# Side chain by side chain: a minibinder for a RimJ/RimL acetyltransferase

The surface covered by this binder combined exposed aromatic side chains, loops bearing charged and polar groups, and a hydrophobic patch formed by helices and strands. It belonged to a RimJ/RimL family protein N-acetyltransferase from Alteromonadaceae.

Target sequence: MNTVIESGRVRFRQLTTEDVDFVLAITSDPDWLYFIGDRGVKEPDEAKQYINTSSSSFSQQGFGLWVVEIDVVEGDSRIGLCGFLHRSFLDCPDLGYAFLPHGRGQGLALEAVTLALRWAAKSGLNSQISAICRCDNTRSLHLLEKAGFTAMGKFFQRDVPSHQFFLKTIEPE

The binder had 65 residues, arranged as three helices and a short C-terminal tail.

Starting sequence: SREEDFELLLFYLQVLYLQFLNKVERNGGDPEEPLEEFIEKAKYFIDKFDNGDSKELKEFDEIFQ

Predicted structure:
Amino acid sequence: MNTVIESGRVRFRQLTTEDVDFVLAITSDPDWLYFIGDRGVKEPDEAKQYINTSSSSFSQQGFGLWVVEIDVVEGDSRIGLCGFLHRSFLDCPDLGYAFLPHGRGQGLALEAVTLALRWAAKSGLNSQISAICRCDNTRSLHLLEKAGFTAMGKFFQRDVPSHQFFLKTIEPE
Amino acid sequence: SREEDFELLLFYLQVLYLQFLNKVERNGGDPEEPLEEFIEKAKYFIDKFDNGDSKELKEFDEIFQ
């Protein structure tokens, strides 16, 4: 079931099995692999499995990662993923996002994050939202700061750069 | 491995601590309830480590961007 949310240039919808090529492209993107990691999505069946897991998140907990779309004359309208994840070690939903190169450098990521945060406020998801970002991911650090997240402290994981923990308080609508 | 599991435990404890500090601040500086929550969560991950339950420790997904 597709849920459509939109504001400005961006709209959100759920992944469907028609998005196998998109899932393969974004999960194999060099920045995804470097900053996020290898999720084992190499072939169409694995992409379908990723999509099924995404659908289950929405049906079971009411949130997940949406496809971020824009209106285009030519090329792929799908520019990235954005939304929320549940993590057992976090008190709050975790904001997650990833964008393909054609969705970067135009302020679209900030519009998408802003839309996600607005949805969280309207739906009463939680009073705070968390985010975690590698300290060497300067684009993402700036994005989170612009979106109104507060840096709470850094933490260490062996053999990877430090991570910054962020929180943002959500005013209910 | 046991060593990898220990690194994950340390990762989780660090994040739990940062969250504890935030909750104390939001609780007007009163640590009582936030401390109880911190201890309960820390014990959960320590128990998983002690019991060799690597699957539960490896639930952490990589951070999106």
């Amino acid at each position: 079931m597709n849920t459509v949310i939109e504001s400005g240039r961006v709209r959100f919808r759920q992944l469907t099995t028609e998005d196998v090529d998109f899932v393969l492209a974004i999960t194999s993107d060099p920045d995804w692999l470097y900053f996020i990691g290898d999720r084992g999505v190499k072939e169409p069946d694995e992409a379908k499995q990723y999509i099924n897991t995404s659908s289950s998140s929405f049906s079971q907990q009411g949130f997940g990662l949406w496809v971020v779309e824009i209106d285009v004359v030519e090329g792929d309208s799908r520019i990235g993923l954005c939304g929320f994840l549940h993590r057992s070690f976090l008190d709050c939903p975790d904001l997650g996002y990833a964008f393909l190169p054609h969705g970067r450098g135009q302020g679209l990521a900030l519009e998408a994050v802003t839309l996600a945060l607005r949805w969280a406020a309207k739906s009463g998801l939680n009073s705070q939202i968390s985010a975690i970002c590698r300290c060497d991911n300067t684009r993402s650090l700036h994005l989170l700061e612009k979106a109104g997240f507060t840096a709470m402290g850094k933490f260490f994981q062996r053999d990877v750069p430090s991570h910054q923990f962020f929180l943002k308080t959500i005013e209910p609508e | 491995s046991r060593e990898e599991d220990f690194e994950l435990l340390l990762f989780y404890l660090q994040v739990l601590y940062l969250q504890f500090l935030n909750k104390v601040e939001r609780n007007g500086g009163d640590p009582e309830e936030p401390l109880e929550e911190f201890i309960e969560k820390a014990k959960y991950f320590i128990d998983k480590f002690d019991n060799g339950d690597s699957k539960e420790l490896k639930e952490f997904d990589e951070i999106f961007q």

All structures and binding effects described here were predicted by computation, and none was measured in an experiment. Each trial made one substitution in the parent, meaning the best design up to that point, and was compared with it.

## Trial 1: Glu62 to Asp

Changing Glu62 to Asp in the binder's tail left the modelled interface about the same. The glutamate had hydrogen-bonded through its backbone to target Arg87. Aspartate formed a salt bridge with that arginine and a backbone hydrogen bond to target Arg39, so either acid appeared to suit these basic neighbours.

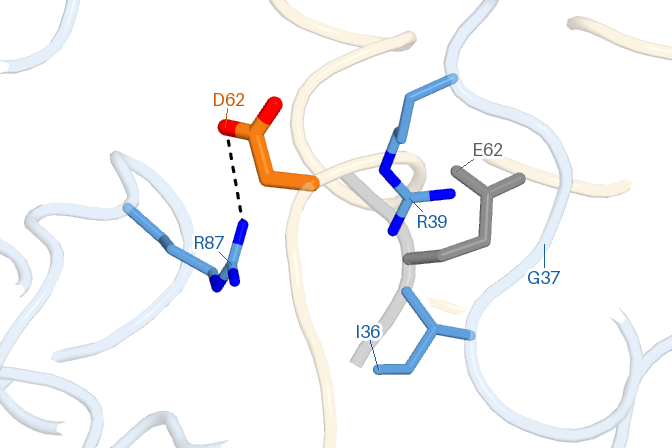
Glu62 to Asp, with the old side chain in gray, the new one in orange, and target residues including Arg39 and Arg87 in blue. Throughout, dashed lines are the polar contacts of just the one model drawn; the description keeps to bonds found in a majority of the models.

## Trial 2: Asp61 to Gln

Asp61 to Gln, in the binder's third helix, made little difference to the modelled interface. Aspartate had only grazed target Arg39, and glutamine was similarly marginal against target Ile36. With so little contact, removing the charge probably had little to disturb.

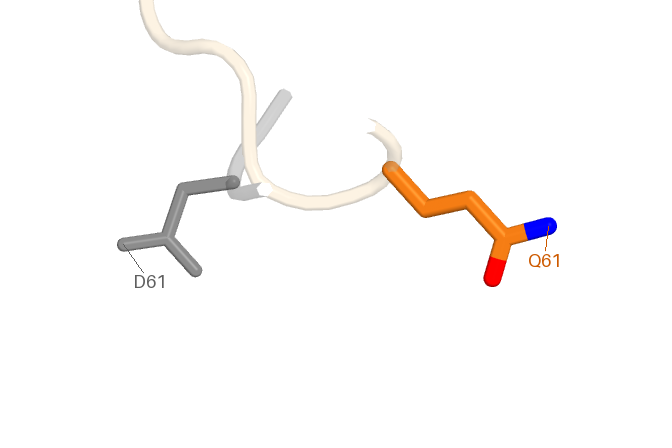
Asp61 to Gln, with the old binder superimposed on the new pose and no target residue near enough to draw.

## Trial 3: Lys41 to Arg

The substitution of Lys41 to Arg in the second helix left the modelled interface on a par with the parent's. Arginine kept the salt bridge to target Asp91, rested against Phe89 and added hydrogen bonds to the backbone of Ser88 and Phe89. Binder Arg26 lost its hydrogen bond to target Gln128, possibly offsetting those additions.

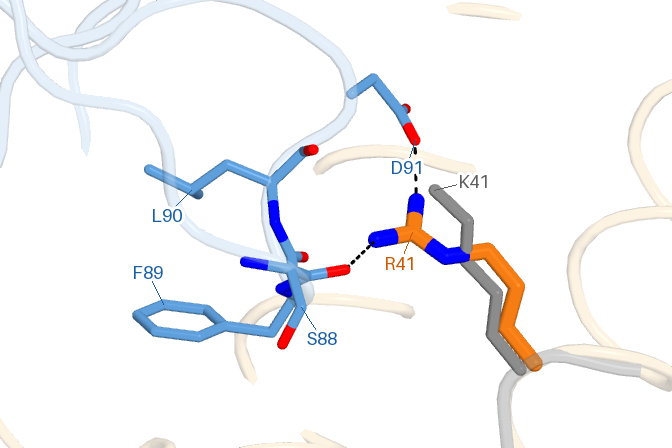
Lys41 to Arg beside target Ser88, Phe89, Leu90 and Asp91.

## Trial 4: Phe11 to Tyr

With Phe11 to Tyr in the first helix, the modelled interface held steady. Phenylalanine had lain against target Phe89, Phe155 and Gln157. Tyrosine, which adds a hydroxyl, traded Phe89 for Phe156 and hydrogen-bonded to target Gln157 and Ser162. Meanwhile, the backbone hydrogen bond between binder Gln65 and target Tyr97 disappeared.

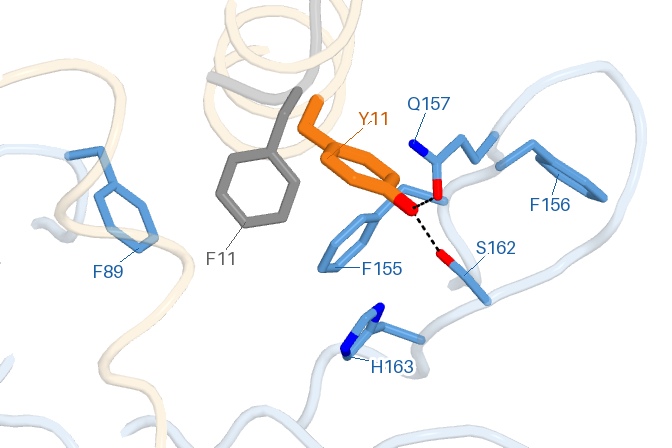
Phe11 to Tyr among target Phe89, Phe155, Phe156, Gln157 and Ser162.

## Trial 5: Gln65 to Glu

At the binder's last residue, Gln65 to Glu had no clear effect on the modelled interface. The backbone hydrogen bond with target Tyr97 gave way to contact with target Cys133. Binder Phe11 and Arg26 also lost their respective contacts with target Gln157 and Gln128. The contacts did not explain why these losses were tolerated.

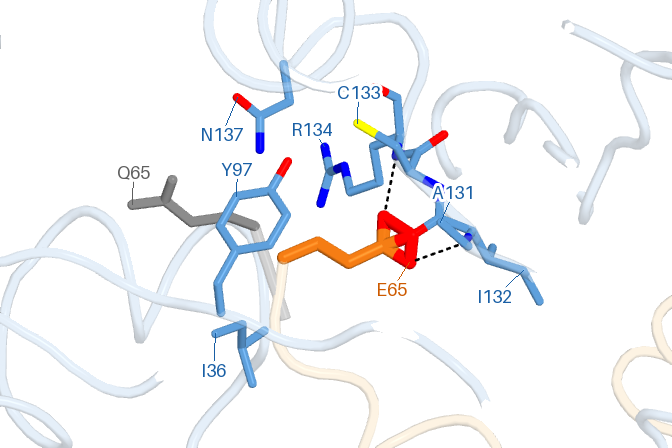
Gln65 to Glu near target Tyr97, Ile132 and Cys133.

## Trial 6: Ile63 to Val

Trimming Ile63 to Val in the tail left the modelled interface much as it was. Isoleucine had packed against target Ile132, which the shorter valine scarcely reached, and binder Arg26 lost its hydrogen bond to target Gln128. Neither contact seemed essential in this parent.

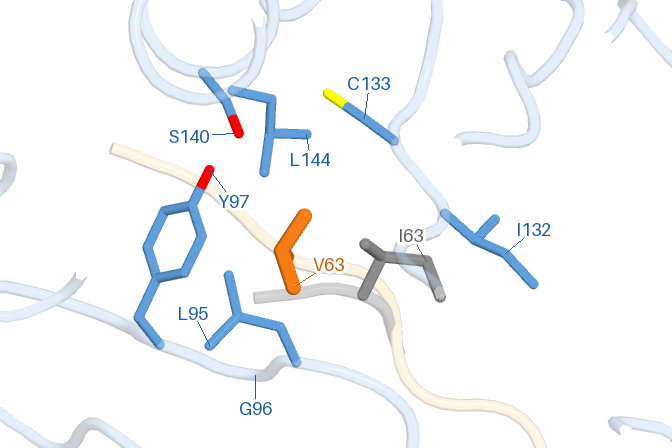
Ile63 to Val near target Tyr97, Ile132 and Cys133, with the old binder overlaid on the new pose.

## Trial 7: Lys23 to Tyr

After Lys23 to Tyr in the first helix, the modelled interface neither improved nor deteriorated. Lysine's salt bridge to target Asp91 vanished, tyrosine found no lasting partner, and binder Glu37 sat near the like-charged Asp91. Packing against target Met152, Gln157 and Arg158 also thinned, though binder Leu18 gained contact with target Phe155, perhaps in compensation. The starting design remained the parent.

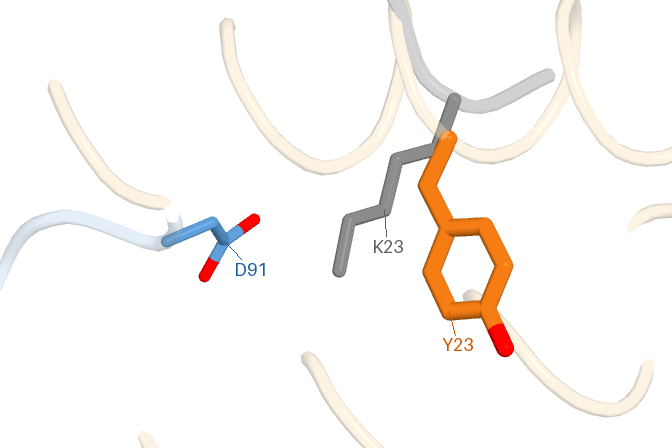
Lys23 to Tyr beside target Asp91.

## Trial 8: Phe11 to Ala

Phe11 to Ala, in the first helix, improved the modelled interface greatly, and this variant became the parent. The ring had contacted target Phe89, Phe155 and Gln157, whereas alanine only brushed Phe155 and Phe156. Binder Arg26 also lost its hydrogen bond to target Gln128.

Those losses could not account for the gain. One possibility was that a large ring crowded this spot and kept the rest of the binder from settling, which would also explain why the similarly bulky tyrosine had offered no advantage.

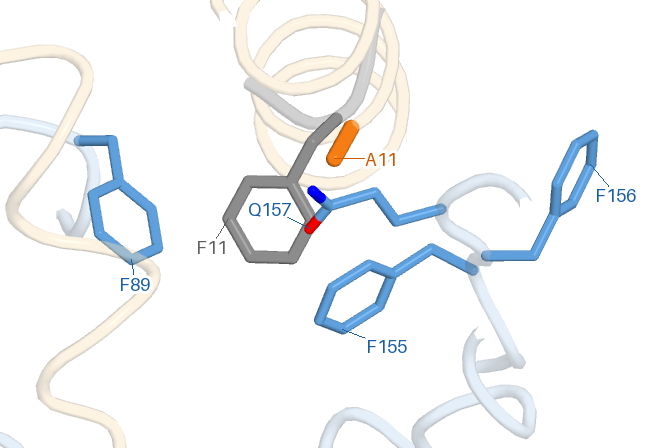
Phe11 to Ala facing target Phe89, Phe155, Phe156 and Gln157.

## Trial 9: Tyr12 to Ile

One residue along, Tyr12 to Ile improved the modelled interface and was carried forward with Ala11. Both side chains lay against target Phe89. With isoleucine in place, binder Leu16 reached that ring too, although binder Glu7 stopped packing against target Arg158. The smaller, nonpolar side chain may have let the helix fit more closely around the target's ring.

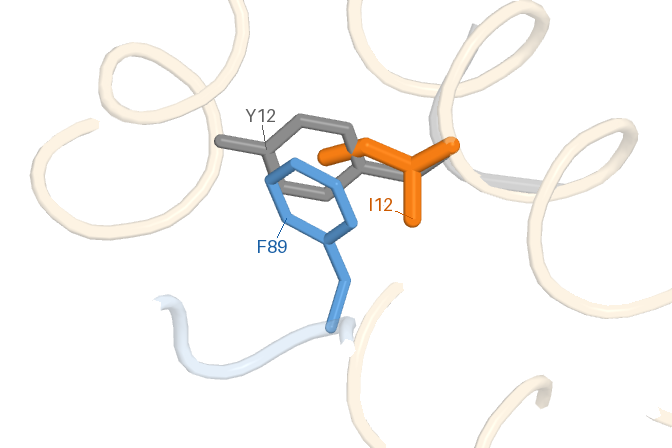
Tyr12 to Ile next to target Phe89.

## Trial 10: Phe60 to Val

When Phe60 was changed to Val in the third helix, the modelled interface improved, and the parent took on this substitution as well. Phenylalanine had by now been touching target Phe89, Phe155, Gln157 and His163, of which valine kept only Phe89 and Phe155.

Elsewhere, binder Glu7 regained target Arg158, binder Arg26 hydrogen-bonded to target Thr169, and binder Glu59 settled against target Phe89. Less bulk at one position plausibly allowed a better fit across the site.

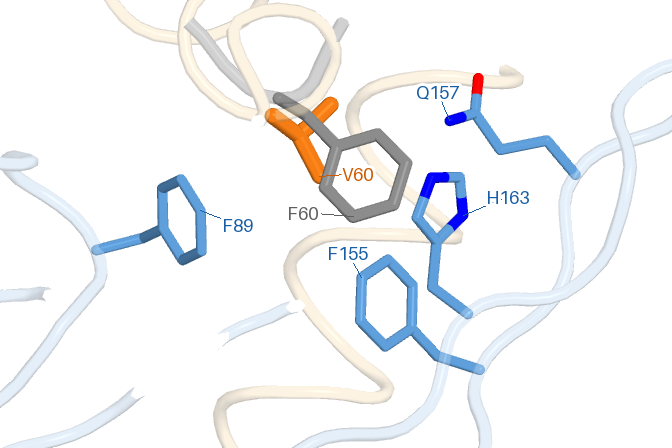
Phe60 to Val among target Phe89, Phe155, Gln157 and His163.

## Trial 11: Asp61 to Ser

Asp61 to Ser, at the end of the third helix, left the modelled interface essentially level. In this parent, aspartate hydrogen-bonded to target Gln157, while the shorter serine made only glancing contact. That bond apparently added little, as can happen when water competes for polar groups.

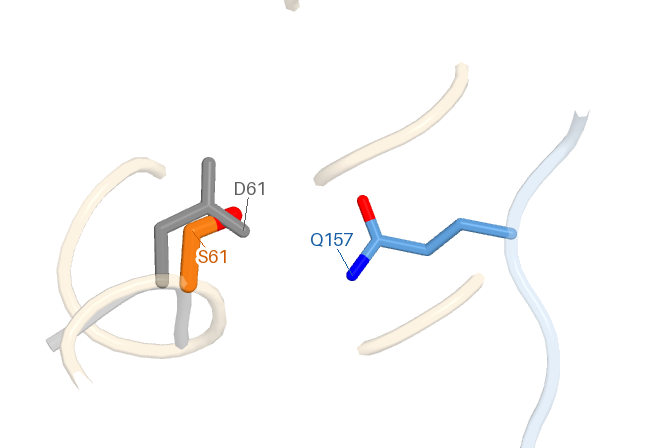
Asp61 to Ser beside target Gln157.

## Trial 12: Leu16 to Phe

Enlarging Leu16 to Phe in the first helix brought no appreciable change in the modelled interface. Either residue rested on target Phe89, and binder Asn22 lost contact with target Met152. An aromatic partner for the target's ring seemed to offer nothing beyond what leucine supplied.

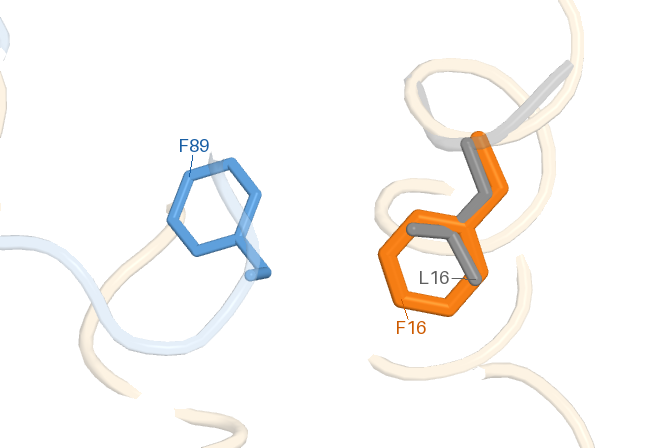
Leu16 to Phe alongside target Phe89.

## Trial 13: Gln65 to Leu

With Gln65 to Leu at the tip of the tail, the modelled interface stayed comparable to the parent's. Glutamine had touched target Tyr97 and Ser140, whereas leucine met Tyr97 and the more hydrophobic Cys133 and Leu144. Any benefit may have been cancelled elsewhere, as binder Arg26, Val60 and Asp61 lost their respective contacts with target Thr169, Phe155 and Gln157.

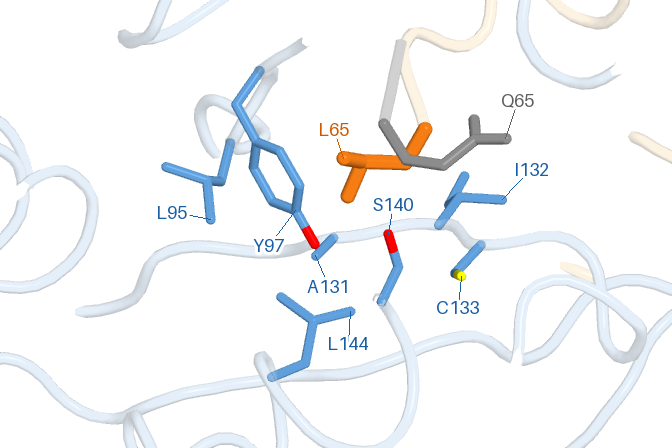
Gln65 to Leu among target Tyr97, Cys133, Ser140 and Leu144.

## Trial 14: Glu59 to Asp

On shortening Glu59 to Asp in the third helix, the modelled interface deteriorated, so glutamate stayed. It had hydrogen-bonded to both the side chain and backbone of target Ser88, leaned on Phe89, and bonded through its own backbone to Arg87. Aspartate touched Arg87 and Phe89 but kept only the hydrogen bond to the Ser88 backbone. Since the charge was unchanged, reach was the likely problem.

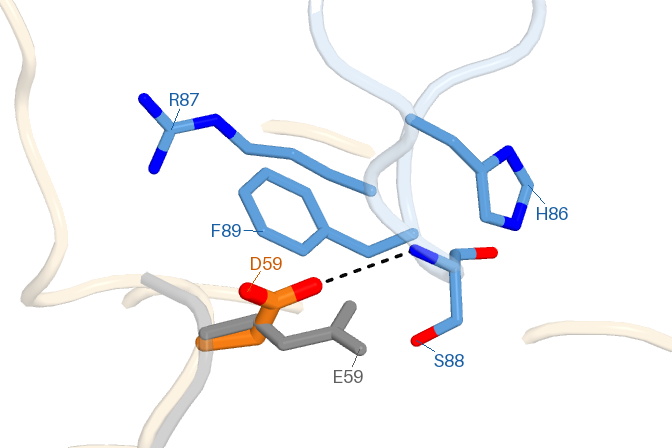
Glu59 to Asp beside target Arg87, Ser88 and Phe89.

## Trial 15: Val60 to Ile

Val60 to Ile, in the third helix, was neutral for the modelled interface. Both branched side chains packed against target Phe89 and Phe155. The position appeared to have room for an extra carbon, even though the much larger phenylalanine had done less well.

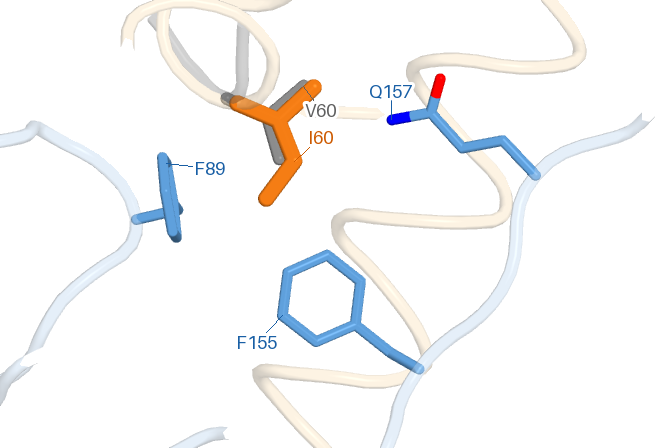
Val60 to Ile near target Phe89, Phe155 and Gln157.

## Trial 16: Phe64 to Trp

In the tail, Phe64 to Trp left the modelled interface roughly where it stood. Phenylalanine had nestled among target Trp32, Ile36, Leu65, Leu85, Gly96 and Tyr97. Tryptophan gave up packing with Ile36 and Tyr97, reached Leu81 and preserved the backbone hydrogen bond to Tyr97. This hydrophobic pocket seemed to accept either ring.

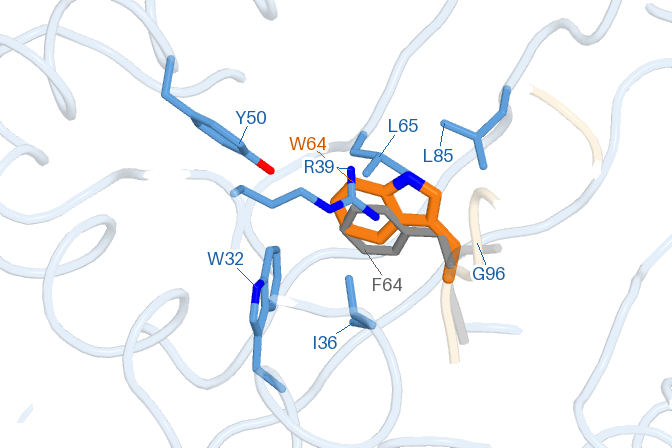
Phe64 to Trp among target Trp32, Ile36, Leu65, Leu85 and Gly96.

## Trial 17: Gln14 to Arg

Gln14 to Arg in the first helix caused the modelled interface to deteriorate and was not kept. Both residues lay against target Phe155, but the hydrogen bond to the target backbone moved from Phe156 to Lys154. Binder Glu7 also lost its bond to the backbone of target Arg158, and binder Ala11 its contact with target Gln157. The longer, charged side chain may have loosened the fit along this target loop.

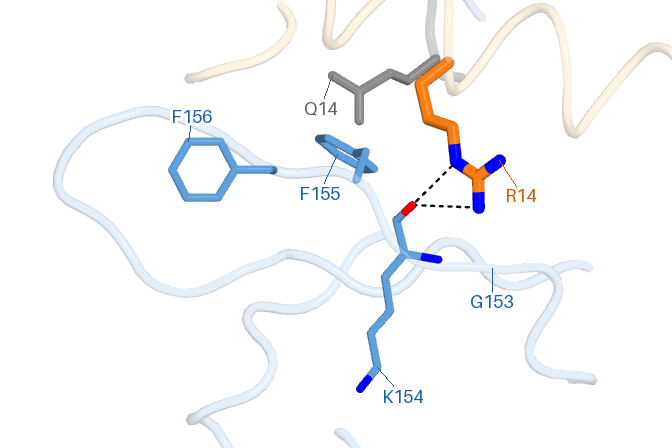
Gln14 to Arg alongside target Gly153, Lys154, Phe155 and Phe156.

## Trial 18: Gln65 to Arg

Switching the terminal Gln65 to Arg produced no net change in the modelled interface. Where glutamine had touched target Tyr97 and Ser140, arginine formed a salt bridge with Asp94, hydrogen-bonded to the backbone of Leu95 and Ile132, and lay along Tyr97 and Ala131 through Cys133. Binder Ile63 lost contact with target His163. The cost of pinning down a flexible, charged residue may have absorbed the gains.

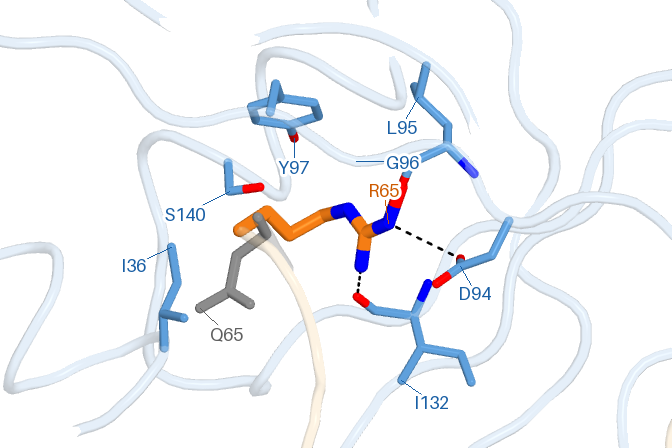
Gln65 to Arg among target Asp94, Leu95, Tyr97, Ile132 and Ser140.

## Trial 19: Glu59 to Lys

With Glu59 to Lys, a charge reversal in the third helix, the modelled interface deteriorated sharply, and the parent was retained. Lysine lost glutamate's hydrogen bonds and hardly met target Arg87, Ser88 or Phe89. Binder Val60 lost target Phe155, and binder Phe64 lost its backbone bond to target Tyr97.

Binder Glu56 swapped packing for a hydrogen bond at target Ser88, and binder Glu62 gained a backbone bond to target Arg39, without making up the difference. Repulsion from target Arg87 could explain why lysine fared even worse than aspartate.

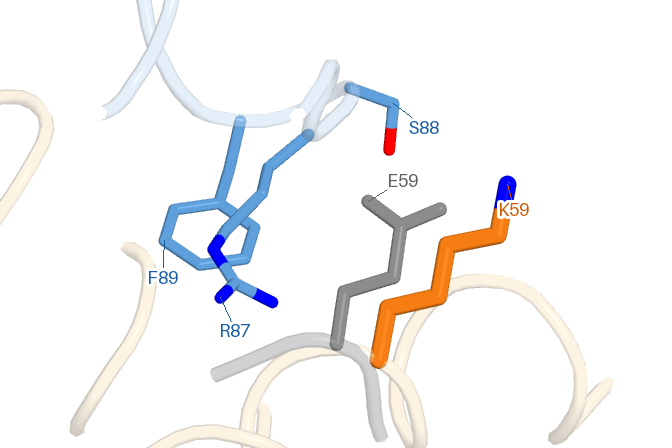
Glu59 to Lys beside target Arg87, Ser88 and Phe89.

## The design and its target

The best design in the series was that of trial 10, combining Phe11 to Ala, Tyr12 to Ile and Phe60 to Val. Its modelled interface was greatly improved over the start and was predicted with confidence.

Final sequence: SREEDFELLLAILQVLYLQFLNKVERNGGDPEEPLEEFIEKAKYFIDKFDNGDSKELKEVDEIFQ

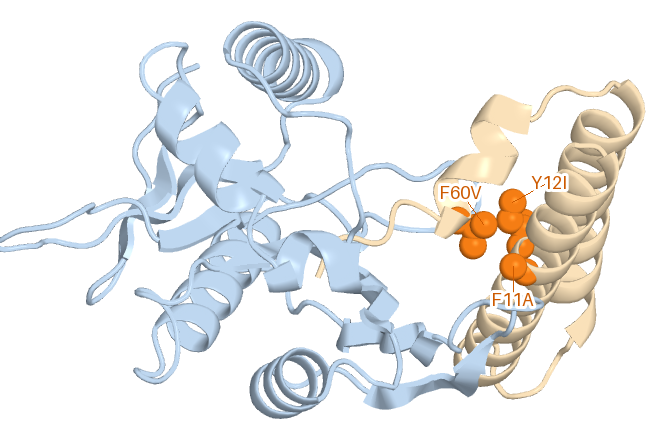
The final complex, with the target in pale blue, the binder in pale orange and the side chains that differ from the start as orange spheres.

Around target Phe89 and Phe155, the predictions favored compact nonpolar side chains: alanine at binder position 11, isoleucine at 12, and valine or isoleucine at 60. Binder Val15, Leu16, Leu18 and Phe45 extended that hydrophobic face. In the tail, either phenylalanine or tryptophan at 64 suited the pocket around target Trp32 and Leu85.

At the target's loops, the predictions favored polar groups of a particular reach, with binder Glu59 facing target Arg87 and Ser88, and binder Gln14 meeting the backbone of target Phe156. Binder Gln19 and Asn22 also supplied hydrogen bonds, and Glu3 a salt bridge, though none was varied. Lysine and arginine served equally at binder position 41, opposite target Asp91, while positions 23, 61, 62, 63 and 65 tolerated the substitutions tried.

By these predictions, a binder for this surface should avoid aromatic bulk at positions 11, 12 and 60, arginine at 14, and a shorter acid or, above all, lysine at 59.